The target was a BLUF domain-containing protein from Flavobacteriaceae, possibly a single domain of a longer chain. The site was a largely helical surface with an adjoining loop, and the binder was a nanobody, numbered here sequentially rather than by an antibody scheme.

Target sequence: MIFQLTYRSKAVETINSKDLDNILQTARAVNSSLNITGCLVFFNNLFFQLLEGDQNSVTSLFSAIKTDHRHTNVELLVQEPTEDRLFPNWGMAYYPVNDKEVGKPEFEQFKRNLILLSDFSEAKTITEIRFWNEVKKKVLGF

Starting nanobody: QVQLQESGGGLVQAGGSLRLSCAASGNPDSFAFMGWYRQAPGKEREFVAAIFYHGITAYADSVKGRFTISRDNAKNTVYLQMNSLKPEDTAVYYCASNLGQYWGQGTQVTVSS

A model of the two together, with the target as the first chain:
């Protein structure tokens, strides 16, 4: 049994690339040790994340995420049990892009990759569908 | 303001043991997660171990079975017991809180062959 949740939040205005690198390094190591998988998207000072794994581990990680002062307005959107992982081989993914990079080739490639991942994924749960809907709306422009 | 103070580093022979301590003070919201990272000269900082407030622990593969993290919530102190030390464990060890948001000054661990 896999527990899933998805949330969104707003990064603090002072967040910088060092903060984002530290977040990513910690997330990869901790998530791997706890067998937590998922996806983290960062765009225009917004975080979107889906987490999946053992319920105690996911809940404990989210409790630490909620108290992280590098973001605010942490909003849990959906959580539920499921039988399968959406991202079984995916630890974390993230793209540190702001509005000033819209239209650049690197950002367009990031968007194409997310569109492809969304289309290839067979989202089944409310949590998975909500995660992709948030990302499509805020990052991909749908 | 969060403050983290490491202690317990030093020089030890390979196969030996050391116990690191990290005393934390400041906003208790920042202590839901406490952890240890290390940085060897010329290398990037790497994760070693973490412990959540309610006792769930995580370890890097390179230290599993040799290192044990624990915490005393009453003292806001986190401990790293390091056994079977290898020269590869030589590094400055940093205490960190809240998913890497706050860092201590570091304590040197040197493992001689």
């Amino acid at each position: 049994m896999i527990f899933q949740l998805t949330y969104r939040s707003k990064a603090v205005e002072t967040i910088n690339s060092k903060d984002l690198d530290n977040i990513l390094q910690t997330a990869r190591a901790v998530n791997s040790s706890l067998n937590i998988t998922g996806c983290l998207v960062f765009f225009n000072n917004l975080f979107f994340q889906l987490l999946e794994g053992d319920q105690n581990s996911v809940t404990s990680l989210f409790s630490a995420i909620k108290t992280d002062h590098r973001h605010t307005n942490v909003e849990l959107l959906v959580q539920e049990p499921t039988e399968d992982r959406l991202f079984p081989n995916w630890g974390m993914a993230y793209y540190p892009v702001n509005d000033k990079e819209v239209g650049k080739p690197e950002f367009e490639q990031f968007k194409r990759n997310l569109i492809l991942l969304s289309d290839f994924s067979e989202a089944k749960t409310i949590t998975e569908i909500r995660f992709w809907n948030e990302v499509k709306k805020k990052v991909l422009g749908f | 303001q969060v403050q983290l103070q490491e202690s317990g580093g030093g020089l030890v022979q390979a196969g030996g043991s050391l116990r690191l301590s990290c005393a934390a003070s400041g906003n208790p919201d920042s202590f839901a997660f406490m952890g240890w990272y290390r940085q060897a000269p010329g290398k990037e900082r790497e994760f070693v171990a973490a412990i959540f407030y309610h006792g769930i622990t995580a370890y890097a593969d390179s230290v599993k079975g040799r290192f044990t993290i624990s915490r005393d919530n009453a003292k806001n102190t986190v401990y790293l017991q390091m056994n079977s030390l290898k020269p590869e464990d030589t590094a400055v060890y940093y205490c960190a809180s809240n998913l890497g948001q706050y860092w201590g000054q570091g304590t040197q661990v040197t493992v001689s062959s």

All structures and effects below came from computational prediction, and none was measured in a lab.

At the start, the nanobody's CDR2 lay against a hydrophobic patch that included target Val30, Leu34, Leu61 and Ala64, while CDR3 reached the target loop at His69 and Arg70. CDR1 and several framework residues also made contact.

## Mutant 1: Ile56Val

Ile56Val was predicted to diminish binding sharply. In CDR2, isoleucine had rested against target Leu34 and Asn56, and with valine the complex could not be placed reliably. The contacts did not explain why one methyl group mattered so much in this background. The starting design remained the running best.

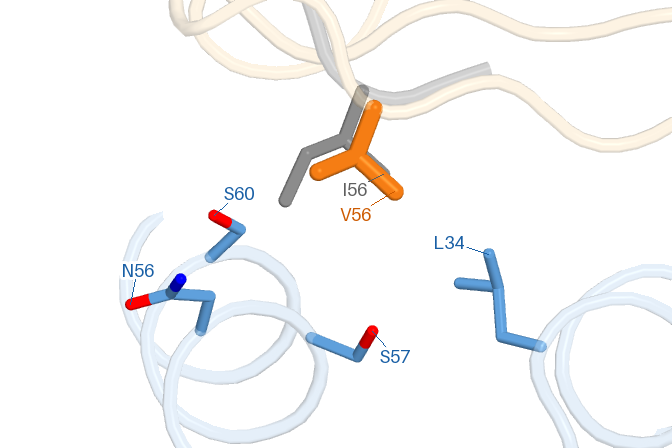
Ile56Val near target Leu34, Asn56, Ser57 and Ser60, with the old side chain gray, the new one orange and target residues blue. These views use one predicted model apiece and draw its polar contacts as dashes; only those that persist from model to model count as bonds in the text.

## Mutant 2: Ala32Asn

The Ala32Asn mutant was a far better predicted binder and became the running best. This CDR1 position packed against target Ala64 both before and after, so the contact offered no clear reason for the gain.

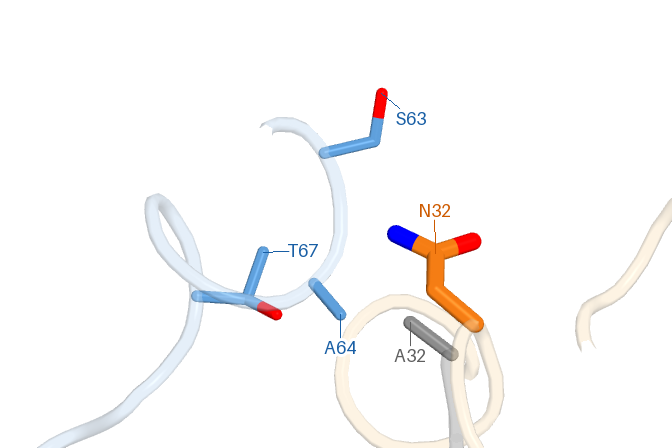
Ala32Asn with target Ser63, Ala64 and Thr67.

## Mutant 3: Tyr59Gly

With Tyr59Gly, predicted binding was much weaker, and the mutation was dropped. Tyr59, at the end of CDR2, had hydrogen-bonded to target Ser33 through its backbone; the mutant had no dependable binding mode. Glycine can make the same bond, but its flexibility may have loosened the strand that presented it.

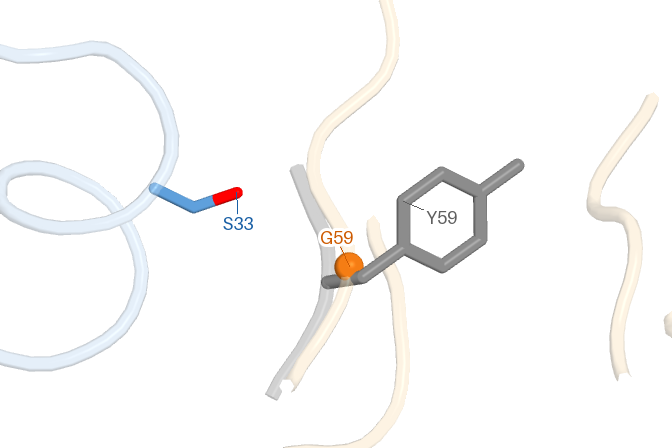
Tyr59Gly beside target Ser33.

## Mutant 4: Leu99Tyr

Leu99Tyr was predicted to be strongly deleterious and was not kept. The CDR3 leucine had nestled against target Ala64 and Ile65, with its backbone bonded to Arg70. No convincing complex emerged with tyrosine, whose long, rigid ring was perhaps too large for that space.

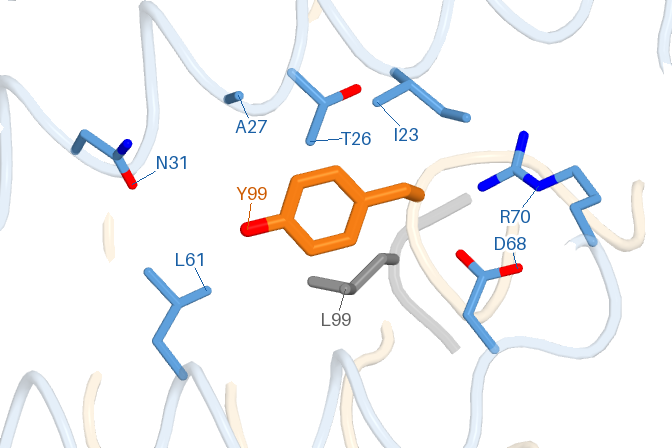
Leu99Tyr among target residues including Thr26, Leu61, Asp68 and Arg70.

## Mutant 5: Phe52Tyr, Ile56Arg and Leu99Phe

Combining Phe52Tyr, Ile56Arg and Leu99Phe gave a far poorer predicted binder, which was discarded. Phe52 in CDR2 had covered target Val30, Leu34, Ser60, Leu61 and Ala64, Ile56 had touched Leu34, and Leu99 had met Ala64 and Ile65. The mutant's placement was uncertain. A hydroxyl or a charge on the hydrophobic patch could have been costly, as could a ring at 99, but none could be blamed individually.

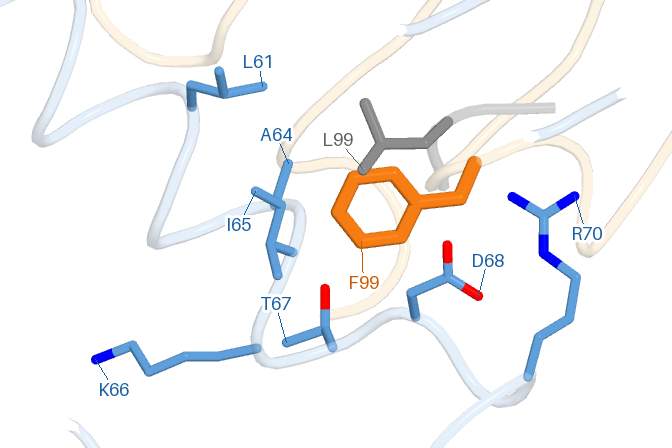
Leu99Phe, with the mutant laid onto the earlier design's pose, near target Leu61, Ala64, Ile65 and Arg70.

## Mutant 6: His54Ser

Predicted binding was improved by His54Ser, which joined Asn32 in the running best. The CDR2 histidine had made no lasting contact, whereas serine formed a hydrogen bond to target Ser60. The short hydroxyl side chain probably suited this polar neighbor better than the bulkier ring.

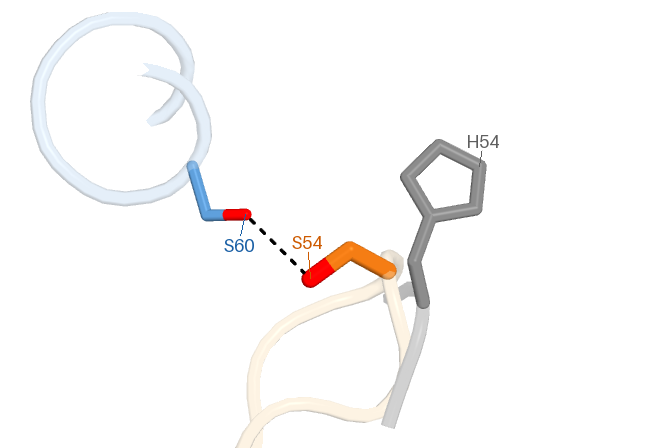
His54Ser beside target Ser60.

## Mutant 7: Asp29Glu

Asp29Glu was predicted to be neutral, so Asp29 stayed. The longer CDR1 side chain still packed on target Thr67, but its backbone hydrogen bond to that residue was lost. Binder Asn98 gained a bond to Thr67 and Ile56 reached target Ser57, which may have compensated.

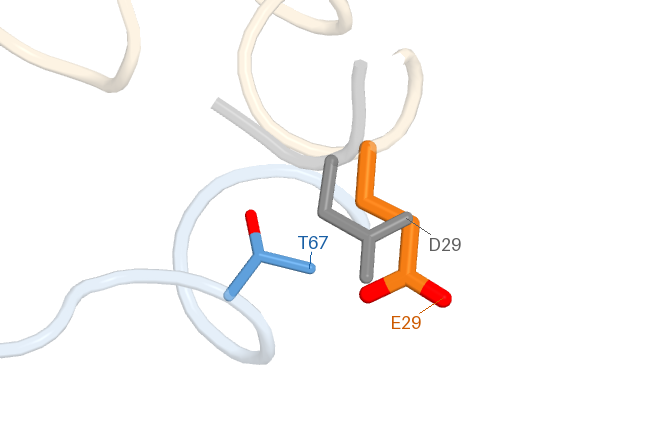
Asp29Glu beside target Thr67.

## Mutant 8: Ser30Leu

Ser30Leu left predicted binding essentially unchanged and was not adopted. In CDR1, serine had only grazed target His69, and leucine packed against it. Around target Thr67, binder Asn98 gained a hydrogen bond while Asp29 lost its packing. The added hydrophobic contact brought no net benefit.

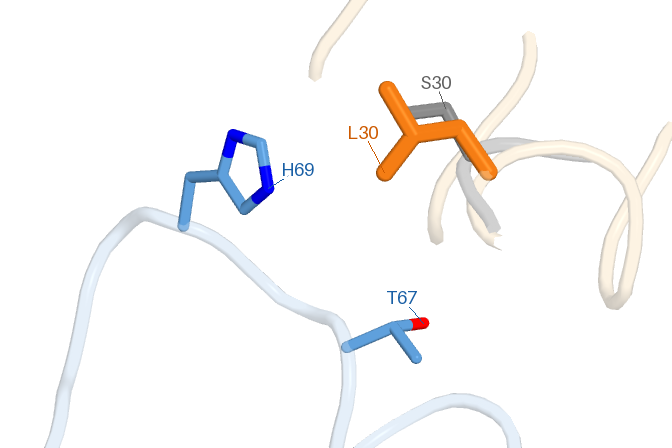
Ser30Leu with target Thr67 and His69.

## Mutant 9: Ile56Val, Tyr59Phe and Asn98Gly

Together, Ile56Val, Tyr59Phe and Asn98Gly were predicted to boost binding, and all three entered the running best. Binder position 56 moved from target Leu34 and Asn56 to Asn56 and Ser60, and Phe59 preserved the backbone bond to Ser33. In CDR3, Asn98 had bonded to the backbone of target Thr67, whereas glycine only brushed Asp68 and Arg70.

Nearby, the backbone of binder Gly100 gained a hydrogen bond to target Asn22, and Gln101 now bonded to and packed on Asp68. In exchange, binder Asn32 lost a bond to the backbone of target Ser63, and Phe52 and Ala58 left target Val30. Glycine may have let CDR3 settle differently, but the gain could not be assigned to one mutation. Val56, so damaging alone in the starting design, was tolerated in this setting.

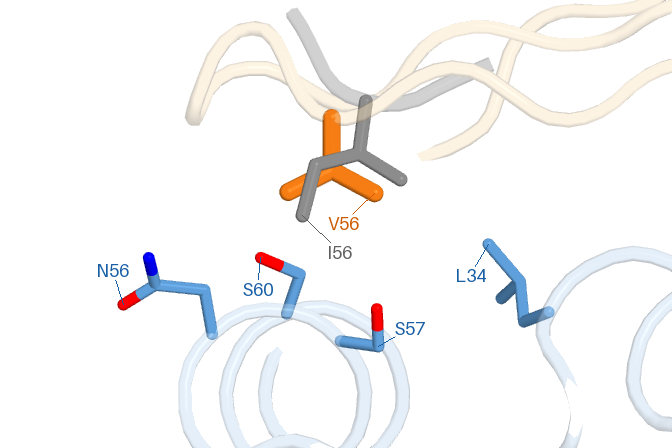
Ile56Val with target Leu34, Asn56, Ser57 and Ser60.

## Mutant 10: Asn32Gln

Asn32Gln made no real difference to predicted binding, and asparagine was retained. The longer amide added packing on target Ser63 to the existing Ala64 contact, while binder Gly100 lost its bond to Asn22.

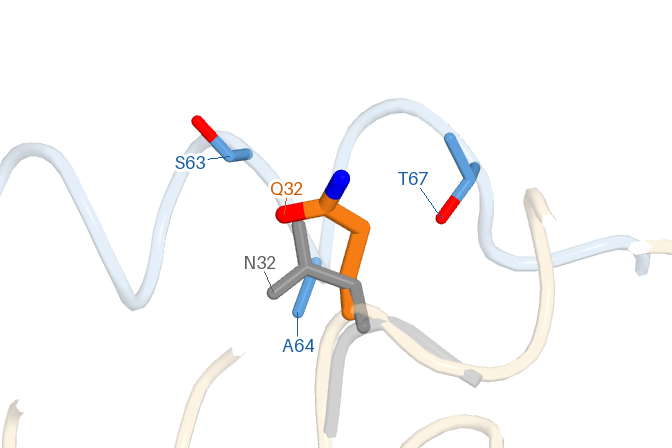
Asn32Gln near target Ser63, Ala64 and Thr67.

## Mutant 11: Gly100Thr

Predicted binding was about the same with Gly100Thr, which was not carried forward. Glycine had reached target Asn22 through its backbone, whereas threonine hydrogen-bonded to Asn22 and Thr26 and packed on the latter. Framework Phe47 lost contact with target Val30, possibly offsetting these additions.

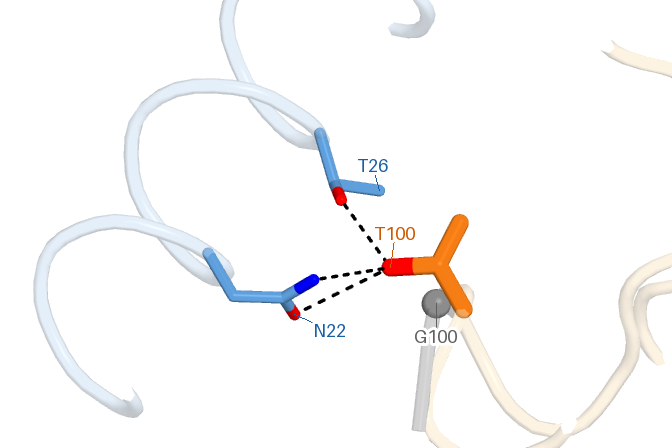
Gly100Thr with target Asn22 and Thr26.

## Mutant 12: Phe59Thr

The Phe59Thr mutant was neither a better nor a poorer predicted binder, so Phe59 stayed. The backbone bond to target Ser33 survived. Read alongside Tyr59Gly, this suggested that the position needed a side chain that favors an extended strand, though not necessarily a ring.

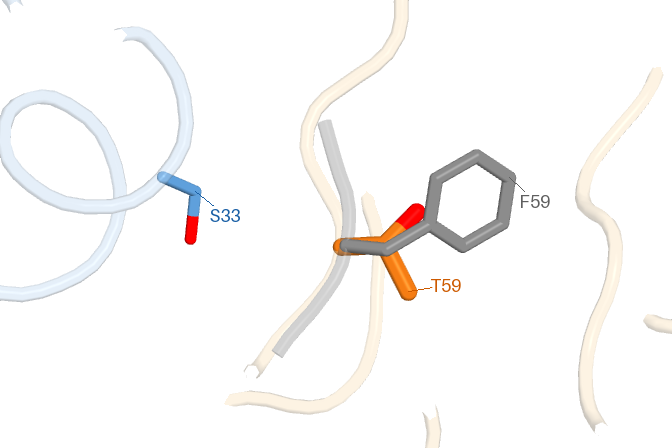
Phe59Thr beside target Ser33.

## Mutant 13: Leu99Asn

Leu99Asn reduced predicted binding and was rejected. Asparagine gave up leucine's packing on target Ala64 and Ile65, kept the backbone bond to Arg70, and added hydrogen bonds to Thr26, Asp68 and the backbone of Ala64. Binder Asn27 picked up target His69 and Phe52 regained Val30, but Gln101 lost its hold on Asp68 and its bond to the His69 backbone. The new polar bonds, which must compete with water, apparently could not repay the lost packing and the disturbance to Gln101.

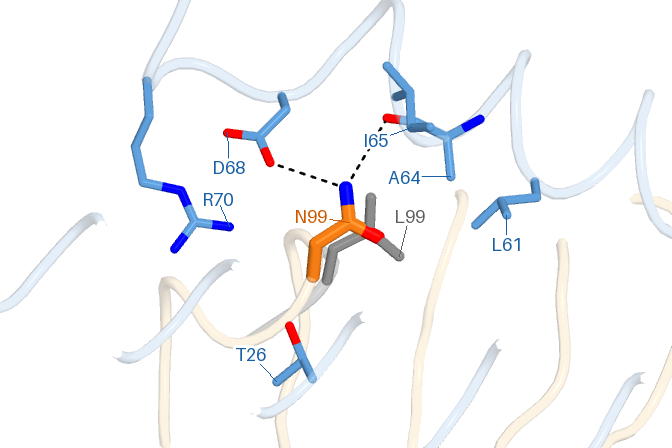
Leu99Asn among target Thr26, Ala64, Ile65, Asp68 and Arg70.

## Mutant 14: Thr57Ser

Thr57Ser was predicted to be neutral and was left out. Either residue at this CDR2 position only skimmed target Leu34, so the missing methyl group probably had little role at the interface.

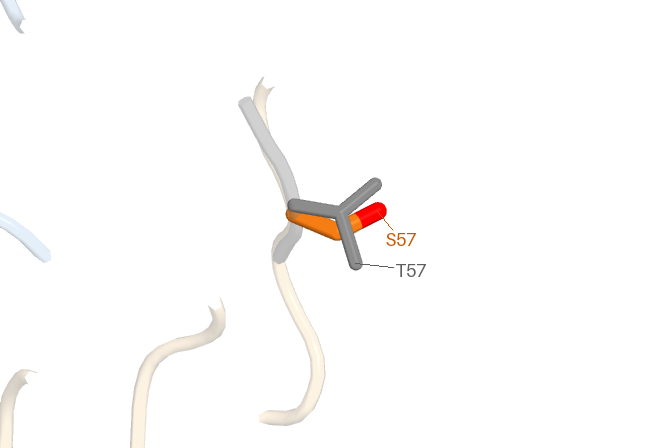
Thr57Ser, with no target residue close enough to be drawn.

## Mutant 15: Asn32Val

With Asn32Val, predicted binding held steady, and the running best kept asparagine. Like glutamine, valine packed on target Ser63 as well as Ala64. An amide was therefore not required here, and the earlier gain over alanine may have reflected side-chain size.

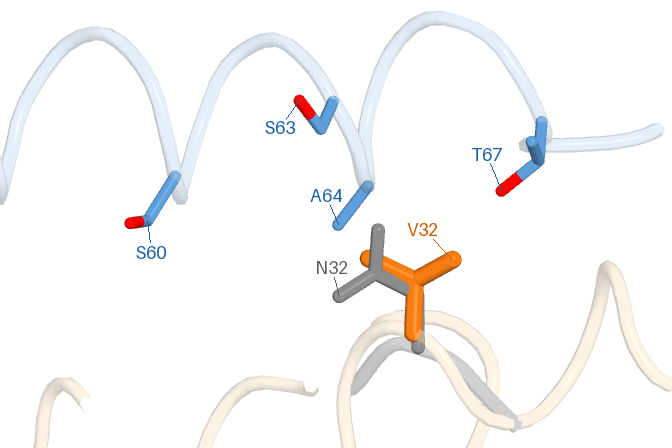
Asn32Val near target Ser60, Ser63, Ala64 and Thr67.

## Mutant 16: Phe52Leu

Phe52Leu made predicted binding far weaker, so phenylalanine stayed. Its ring had spanned target Leu34, Ser60, Leu61 and Ala64, of which leucine reached only Ser60. In CDR3, Gly100 also lost its bond to target Asn22 and Gln101 its packing on Asp68. Hydrophobicity alone seemed insufficient without a side chain broad enough to cover the patch.

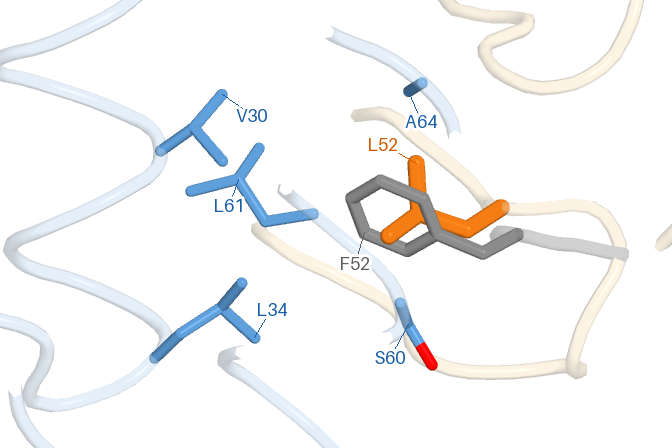
Phe52Leu against target Val30, Leu34, Ser60, Leu61 and Ala64.

## Mutant 17: Ser30Ala

Ser30Ala had no appreciable effect on predicted binding and was not kept. Serine's faint contact with target His69 disappeared. Since leucine had also been neutral, this position appeared to contribute little.

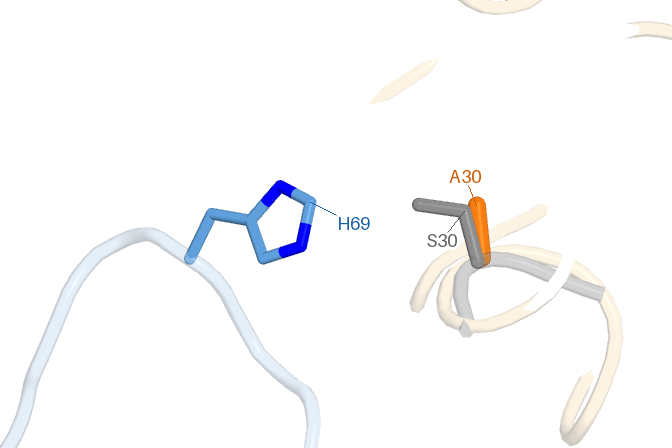
Ser30Ala near target His69.

## The overall best

The best design was mutant 9, carrying Ala32Asn, His54Ser, Ile56Val, Tyr59Phe and Asn98Gly. It was a far better predicted binder than the starting nanobody, with a confidently modelled interface.

Final nanobody: QVQLQESGGGLVQAGGSLRLSCAASGNPDSFNFMGWYRQAPGKEREFVAAIFYSGVTAFADSVKGRFTISRDNAKNTVYLQMNSLKPEDTAVYYCASGLGQYWGQGTQVTVSS

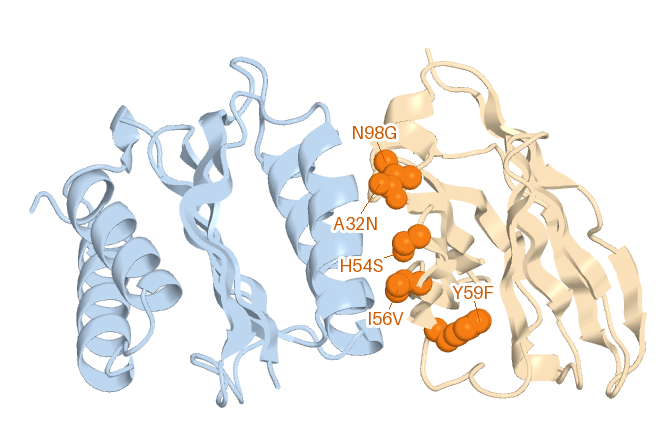
The final complex, with the target pale blue, the binder pale orange and side chains that differ from the start as orange spheres.

## What this target wanted

The predictions favored two hydrophobic anchors in the binder: phenylalanine at 52, over target Leu34, Ser60, Leu61 and Ala64, and leucine at 99, against Ala64 and Ile65. Around them, they favored serine at 54 to bond with target Ser60, a residue somewhat larger than alanine at 32 beside Ala64, and phenylalanine or threonine at 59 to support the backbone bond to Ser33. Val56 and Gly98 were favored only as part of a combination with Phe59.

Binder Phe33 and Phe47 on target Val30, and Gln101 and Tyr102 along the Asp68 to Arg70 loop, also carried the modelled interface but were never varied. Binder positions 29, 30, 57 and 100 tolerated the substitutions tried, without benefit. The predictions argued against leucine at 52, tyrosine or asparagine at 99, glycine at 59, and valine at 56 alone in the starting design.